# Shaping a minibinder against an S1 motif protein

The starting design is an 83-residue helical minibinder set against an S1 motif domain-containing protein from Actinomycetes, or possibly one domain of it.

Target sequence: MPNPALNERELAYLRTLRRGQRITGRVIEIADFGVTFVDIGGFTAMINIPELSWRRIDHPADVVAVGQEVTAEILDVDVERGRVPLSLKALQEDPLIDLRQRIGRTVTGPVTKVVPIGAFVRIEDVKNGFEGLVPRSELADRDVRHGDVLTVEIIRVDVTRRRIELALPTRRA

Starting binder: MSKIDWLIDYVKEYLDQDSEDYKIFIDLLNRLKNSSKETILIFLEFKLERADWDLLFRPDDEELKEFREIVKELLEDFKKKFG

Co-folded model of the target and the binder:
């Protein structure tokens, strides 16, 4: 845990840091609830799971390890709470951008969840791959279940909202 | 009056006890039994941020939306009660 009671040395150090600054540190702990703590030079900063990767991960150990040196972007310097949140993903390319190049293509993947408004389908053949939604209107009277394999067309990729819209392919030659 | 016991009772009232979210949530709460209020707040803020993040990958998942709302209300009620 970051020390919420900052001494004068820590306050002086924090004043040298800026939002957007690139900084290198060493992972010193991965807490049970999934926050990664990083020593950045005598102050302990933190990385929440959403900032470790552009892709969904289940646990920080999927992408970092205790003792590992990491380079991250400073998201904020919160003197009041004694927190310096960091981001690894800010220094990485967003893979959704590449996915836009596949709009109009078909992919085959499993249904990962059925909800009233449609079915989520995994469209990448990797662990924790991106998923898109096939709307109920596209499914019509199909009885689609978790684990069913569908061939779908990628029709829209909204990078800002991180939404991938899918449709069933039109019948064609 | 244990802060964690209060949280466990809250989670039991609002989450489906057969769900993975319930089981994971209860397990993590039990690991925090000797933790400060500040650590518990960070945990609850993390759970909310994680739920918001999961919704980015499945934005129309109504079960996940409900879970996210329960966590948000829990955080707000925890702050009100333990201040």
């Amino acid at each position: 845990m970051p020390n919420p009671a900052l001494n004068e040395r820590e306050l002086a150090y924090l004043r040298t840091l800026r939002r957007g600054q690139r900084i290198t540190g060493r992972v010193i702990e991965i807490a049970d609830f999934g926050v990664t703590f990083v020593d950045i030079g005598g102050f302990t900063a933190m990385i929440n799971i959403p900032e470790l990767s552009w892709r969904r991960i289940d646990h920080p150990a999927d992408v970092v390890a205790v003792g590992q040196e990491v380079t991250a972007e400073i998201l904020d310097v919160d003197v009041e709470r004694g927190r310096v949140p960091l981001s690894l993903k800010a220094l990485q390319e967003d893979p959704l951008i590449d996915l836009r190049q596949r709009i109009g293509r078909t992919v085959t993947g499993p249904v990962t969840k059925v909800v009233p408004i449609g079915a989520f389908v995994r469209i990448e053949d990797v662990k924790n791959g991106f998923e898109g939604l096939v709307p109920r209107s596209e499914l019509a009277d199909r009885d689609v279940r978790h684990g069913d394999v569908l061939t779908v067309e990628i029709i829209r990729v909204d990078v800002t909202r991180r939404r991938i819209e899918l449709a069933l392919p039109t019948r064609r030659a | 009056m244990s802060k964690i016991d209060w949280l466990i009772d809250y989670v039991k009232e609002y989450l489906d006890q057969d769900s993975e979210d319930y089981k994971i949530f209860i397990d993590l709460l039990n690991r925090l039994k000797n933790s400060s209020k500040e650590t518990i707040l960070i945990f609850l803020e993390f759970k909310l941020e994680r739920a918001d993040w999961d919704l980015l990958f499945r934005p129309d998942d109504e079960e996940l939306k409900e879970f996210r709302e329960i966590v948000k209300e829990l955080l707000e009620d925890f702050k009100k009660k333990f201040g």

All structures here are computed rather than measured, and each change in binding is a model's prediction.

The binder's helix 3 lies across the target, running from target R83 past F33, V35, N48 and P50 to R55 and R56. Helix 2 meets target D32, and the loop after helix 3 reaches target K113, F120 and R163. Each candidate mutates the incumbent, the best design so far, and is compared with it.

## The middle and end of helix 3

Problem: Does E49D weaken the binder's predicted hold on the target?

Solution: No, the predicted hold is about the same. Binder E49 hydrogen-bonds to target N48 and packs against N48 and P50. The shorter aspartate keeps the hydrogen bond without the packing, suggesting that this packing contributes little. The incumbent stays.

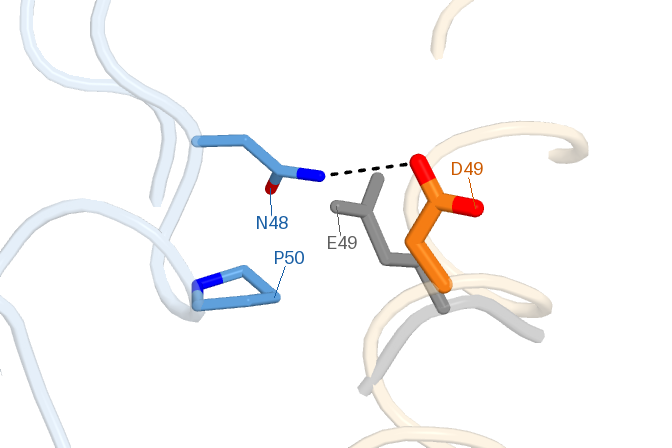
E49D beside target N48 and P50, with the old side chain gray, the new one orange and target residues blue. Each close-up shows one of several predicted models, with close polar atoms joined by dashes; the text follows the consensus of the predictions, so the two can differ.

Problem: Is F57L predicted to improve or spoil binding?

Solution: It is predicted to spoil it. Binder F57, late in helix 3, rests against target R55 and R56, while the leucine version cannot be placed reliably. An aromatic face suits arginine's flat, charged group, which may be what leucine lacks. F57 stays.

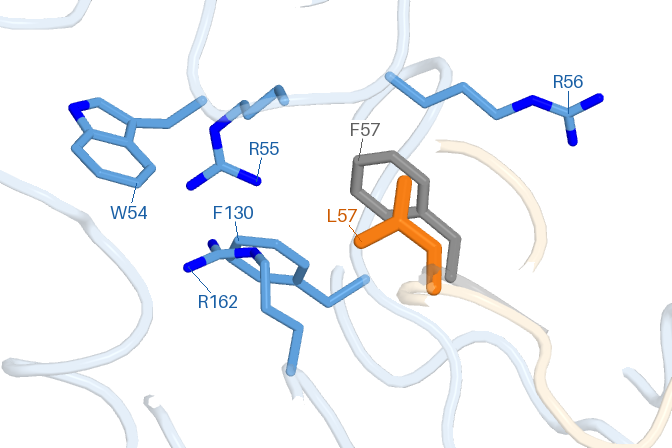
F57L overlaid on the incumbent's pose, near target R55, R56 and R162.

Problem: Say we engineer F46M into the binder. Is the prediction a gain, a loss or no real change?

Solution: A predicted gain. Binder F46 packs against target F33 and V35. Methionine keeps V35, reaches N48 and the target's own M46, and adds a backbone hydrogen bond with N48, although binder F57 loses touch with target R55. A flexible side chain may let the helix settle better than a rigid ring does. F46M joins the incumbent.

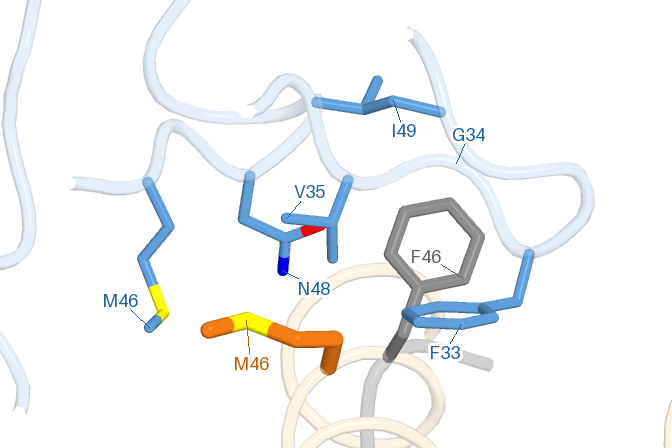
F46M among target F33, V35, M46 and N48.

Problem: With that methionine in place, does F57L reduce the modelled hold?

Solution: Yes, the modelled hold falls sharply. Binder F57 now leans on target R56, and with leucine there is again no dependable binding arrangement. The ring appears to matter in both backgrounds, and it stays.

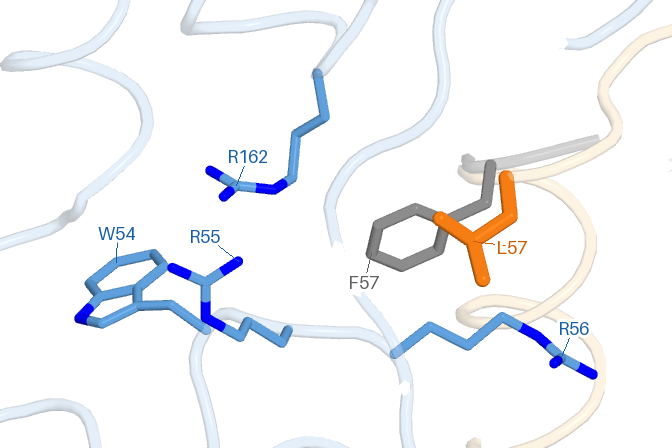
F57L superimposed on the incumbent's pose, beside target W54, R55 and R56.

Problem: Should we expect F57W to help or harm binding?

Solution: It is expected to harm it. Tryptophan keeps target R56 and adds F130, while binder T39 reaches target M1. Nearby, binder W53 trades target W54 for I49 and R56. The contacts give no clear explanation, though the larger ring may unsettle its neighbour. The incumbent keeps phenylalanine.

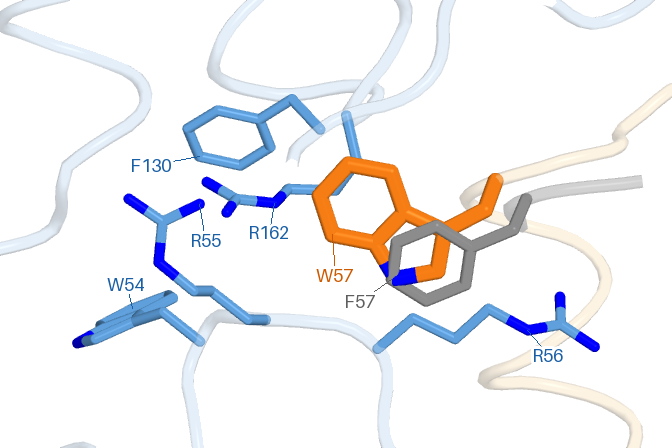
F57W near target W54, R56 and F130.

## Helix 3 and the target's arginines

Problem: Suppose we introduce I42Q/R50F. Predicted gain, loss or no real change?

Solution: A large predicted loss, with no reliable placement on the target. In the incumbent, binder I42 packs against target R83. Binder R50 packs against target I49 and hydrogen-bonds to the I57 backbone, despite the nearby positive charge of R56. The pair makes a greasy position polar and removes a hydrogen-bond donor. Either change could be responsible, and neither is kept.

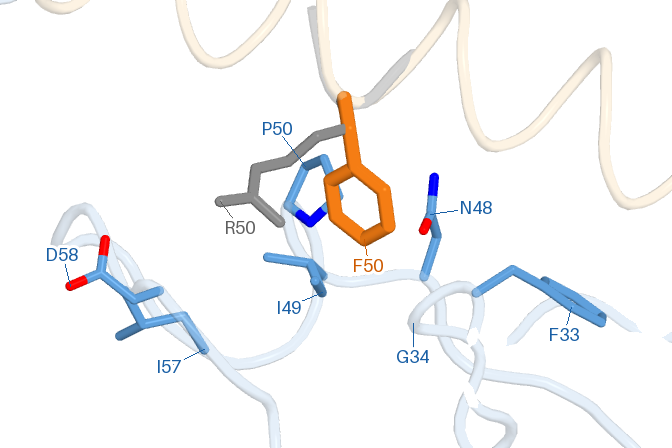
R50F laid onto the incumbent's pose, near target N48, I49 and I57.

Problem: Does E38L loosen the computed grip?

Solution: Yes, the computed grip is far weaker. Binder E38, early in helix 3, only grazes target R83, yet the leucine variant has no trustworthy pose. So light a contact hardly explains this, but negative charge near target R81 and R83 may help orient the binder. E38 stays.

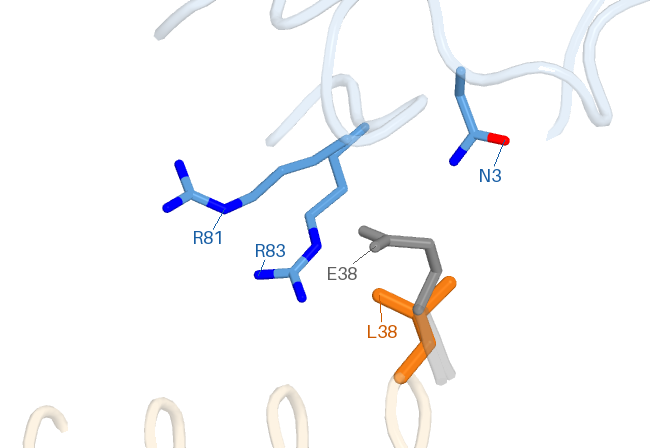
E38L near target N3, R81 and R83.

Problem: Does the model expect E45Y to improve or spoil binding?

Solution: It expects binding to suffer. Binder E45 forms salt bridges with target R81 and R83, whereas the tyrosine variant cannot be positioned with confidence. Tyrosine can stack against arginine but cannot balance its charge, which seems to be the need here. The incumbent stands.

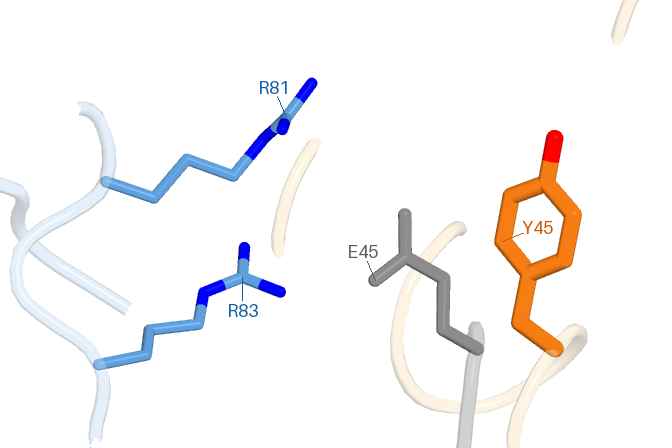
E45Y beside target R81 and R83.

## Helix 4, the loop and their neighbours

Problem: Say we build in L74A. Is a gain, a loss or no real change predicted?

Solution: A predicted gain. Position 74 lies in the binder's helix 4, and neither side chain touches the target consistently, so contacts do not explain the result. Alanine favors helices, and its small size might alter how the binder packs internally. L74A is carried forward.

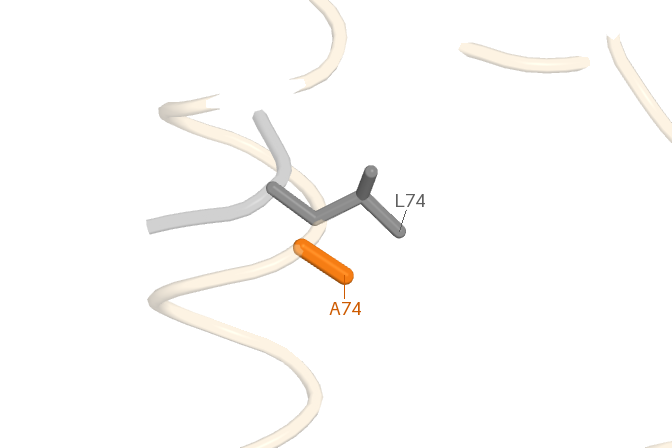
L74A, with no target residue close enough to be drawn.

Problem: Does R31Y/W53I reduce the predicted hold?

Solution: Yes, the predicted hold drops steeply, leaving no convincing pose. Binder R31, in helix 2, forms a salt bridge with target D32, and binder W53, in helix 3, packs against target P50, W54 and R162. The candidate sacrifices both a charge pair and a broad ring, so their effects cannot be separated. Both are dropped.

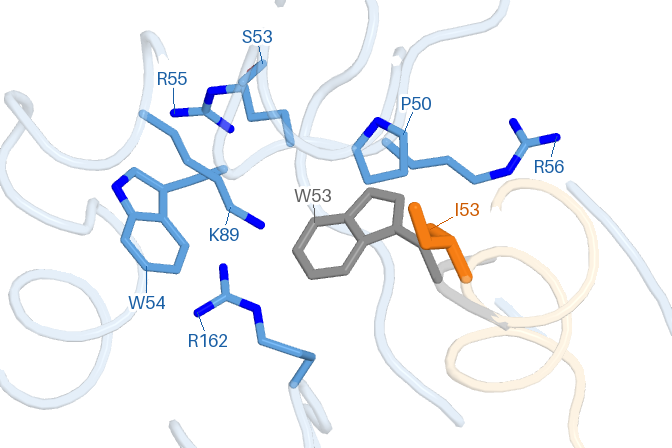
W53I overlaid on the incumbent's pose, near target P50, W54 and R162.

Problem: Is D61L expected to help or harm binding?

Solution: It is expected to help. Binder D61, in the loop, pairs with target K113 in the starting design but has no lasting contact in the incumbent. Leucine has none either. However, binder F57 gains packing against target F130, and binder D60 against target F120, so the benefit may come from reshaping the loop. D61L enters the incumbent.

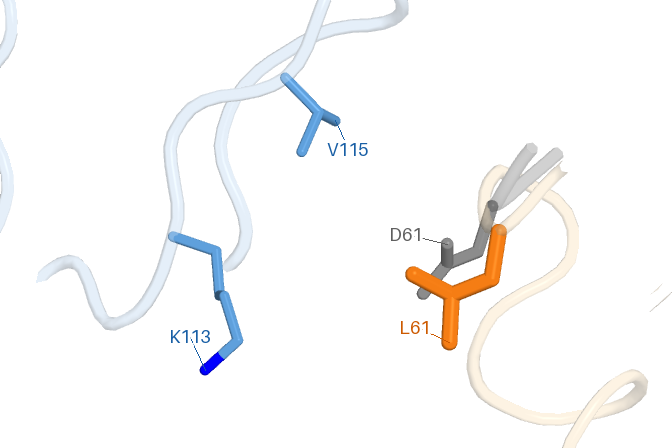
D61L near target K113 and V115.

Problem: Imagine D60N in the binder. Predicted gain, loss or no real change?

Solution: A large predicted loss. Binder D60 packs against target V115, I117 and F120, while asparagine keeps only I117. Farther off, binder E38 switches its salt bridge from target R81 to R83, binder E38 and I42 meet the target's N-terminus, and binder F57 leaves target R162. Since the side chains are similar in size, charge or hydrogen bonding probably helps seat the loop. D60 stays.

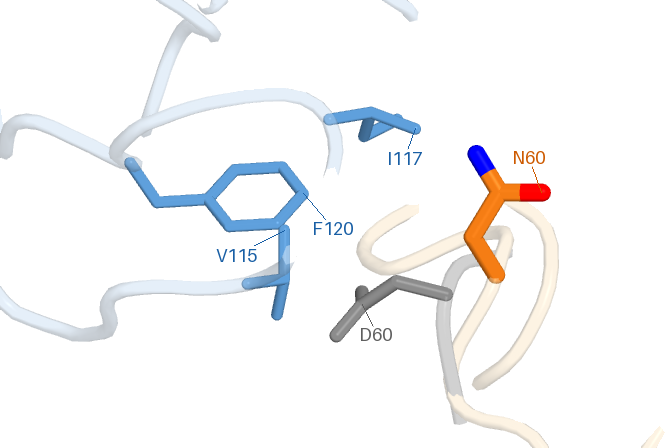
D60N beside target V115, I117 and F120.

## Along the binding face of helix 3

Problem: Does W53T weaken the modelled hold?

Solution: Yes, the modelled hold is much weaker. Binder W53 spans target P50, W54 and R162, but threonine reaches only P50. Binder E49 comes near the like-charged target E51, and binder E38, F57 and D60 all lose contacts. Together with the earlier isoleucine candidate, this suggests that small, branched side chains cannot replace the broad ring. W53 stays.

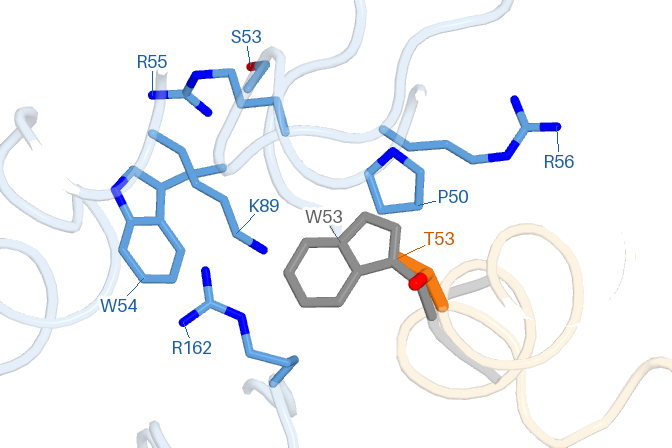
W53T near target P50, W54 and R162.

Problem: Is T39D/R50Q predicted to improve or spoil binding?

Solution: It is predicted to improve it. Binder T39 has no persistent contact, whereas aspartate packs against target P2, hydrogen-bonds to the N3 backbone and forms a salt bridge with R83. Binder R50 hydrogen-bonds to the target's D58 backbone but sits near the positive R56. Neutral glutamine instead bonds to target N48 and the backbone of F33 and G34, packing against N48 and I49.

Some packing is lost elsewhere, including binder F57 against target F130, and binder R58 approaches the like-charged target R56. Both mutations look chemically apt, but neither is tested alone, so the credit belongs to the pair. Both are carried forward.

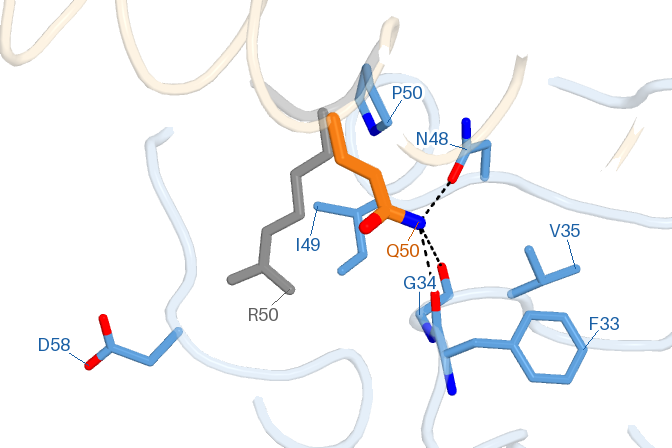
R50Q beside target F33, G34, N48 and I49.

Problem: Say we engineer F57L/L61D. Does the model predict a gain, a loss or no real change?

Solution: It predicts a large loss. Binder F57 packs against target R55, R56 and R162, while leucine retains only R56. Position 61 merely brushes the target with either residue. Binder D39 and Q50 lose backbone hydrogen bonds to target N3 and G34. The result agrees with the earlier predictions for F57L and D61L alone, so both changes probably contribute. The incumbent stands.

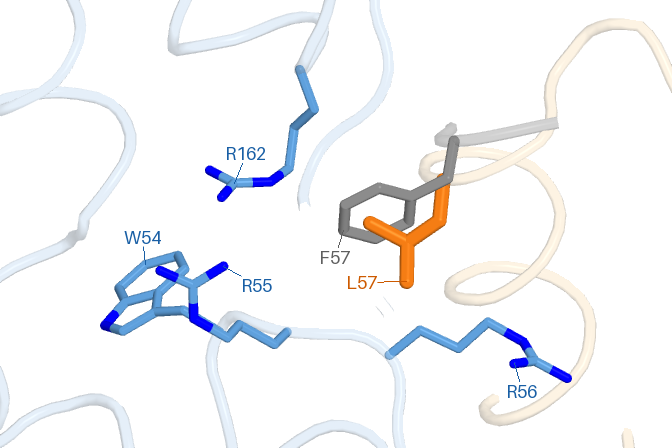
F57L near target R55, R56 and R162.

## What this target wants

The best design carries T39D/F46M/R50Q/D61L/L74A. It is predicted to bind far better than the start, with a confidently modelled interface.

Final binder: MSKIDWLIDYVKEYLDQDSEDYKIFIDLLNRLKNSSKEDILIFLEMKLEQADWDLLFRPDLEELKEFREIVKEALEDFKKKFG

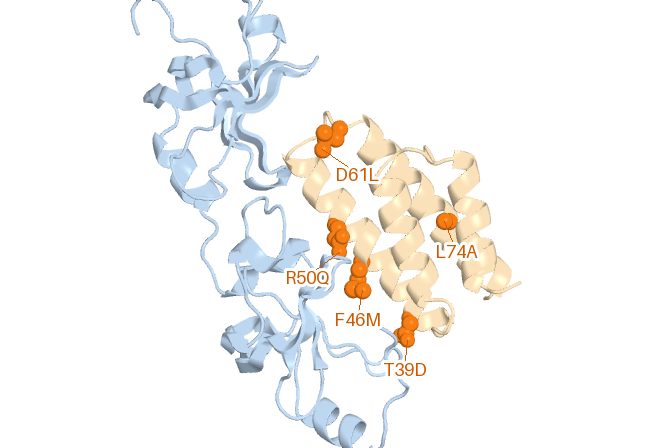
The final complex, with the target pale blue, the binder pale orange and side chains that differ from the start as orange spheres.

The predictions favor an acidic start to helix 3, with binder E38, D39 and E45 facing target R81 and R83. In the middle, they favor flexible methionine at binder position 46, against target V35 and N48. Glutamine at 50, supported only alongside D39, supplies hydrogen bonds, and either acid serves at 49.

Farther along, they favor tryptophan at binder position 53, against target P50, W54 and R162, and phenylalanine at 57, against the target's arginines. The loop does best with aspartate at 60, beside target V115, I117 and F120. Leucine at 61 and alanine at 74 appear to help indirectly.

The predictions argue against hydrophobic replacements for binder E38 or E45, shrinking W53, exchanging F57 for leucine or tryptophan, and even the mild-looking D60N. Binder R31 and I42 are changed only in pairs, so keeping them is a precaution.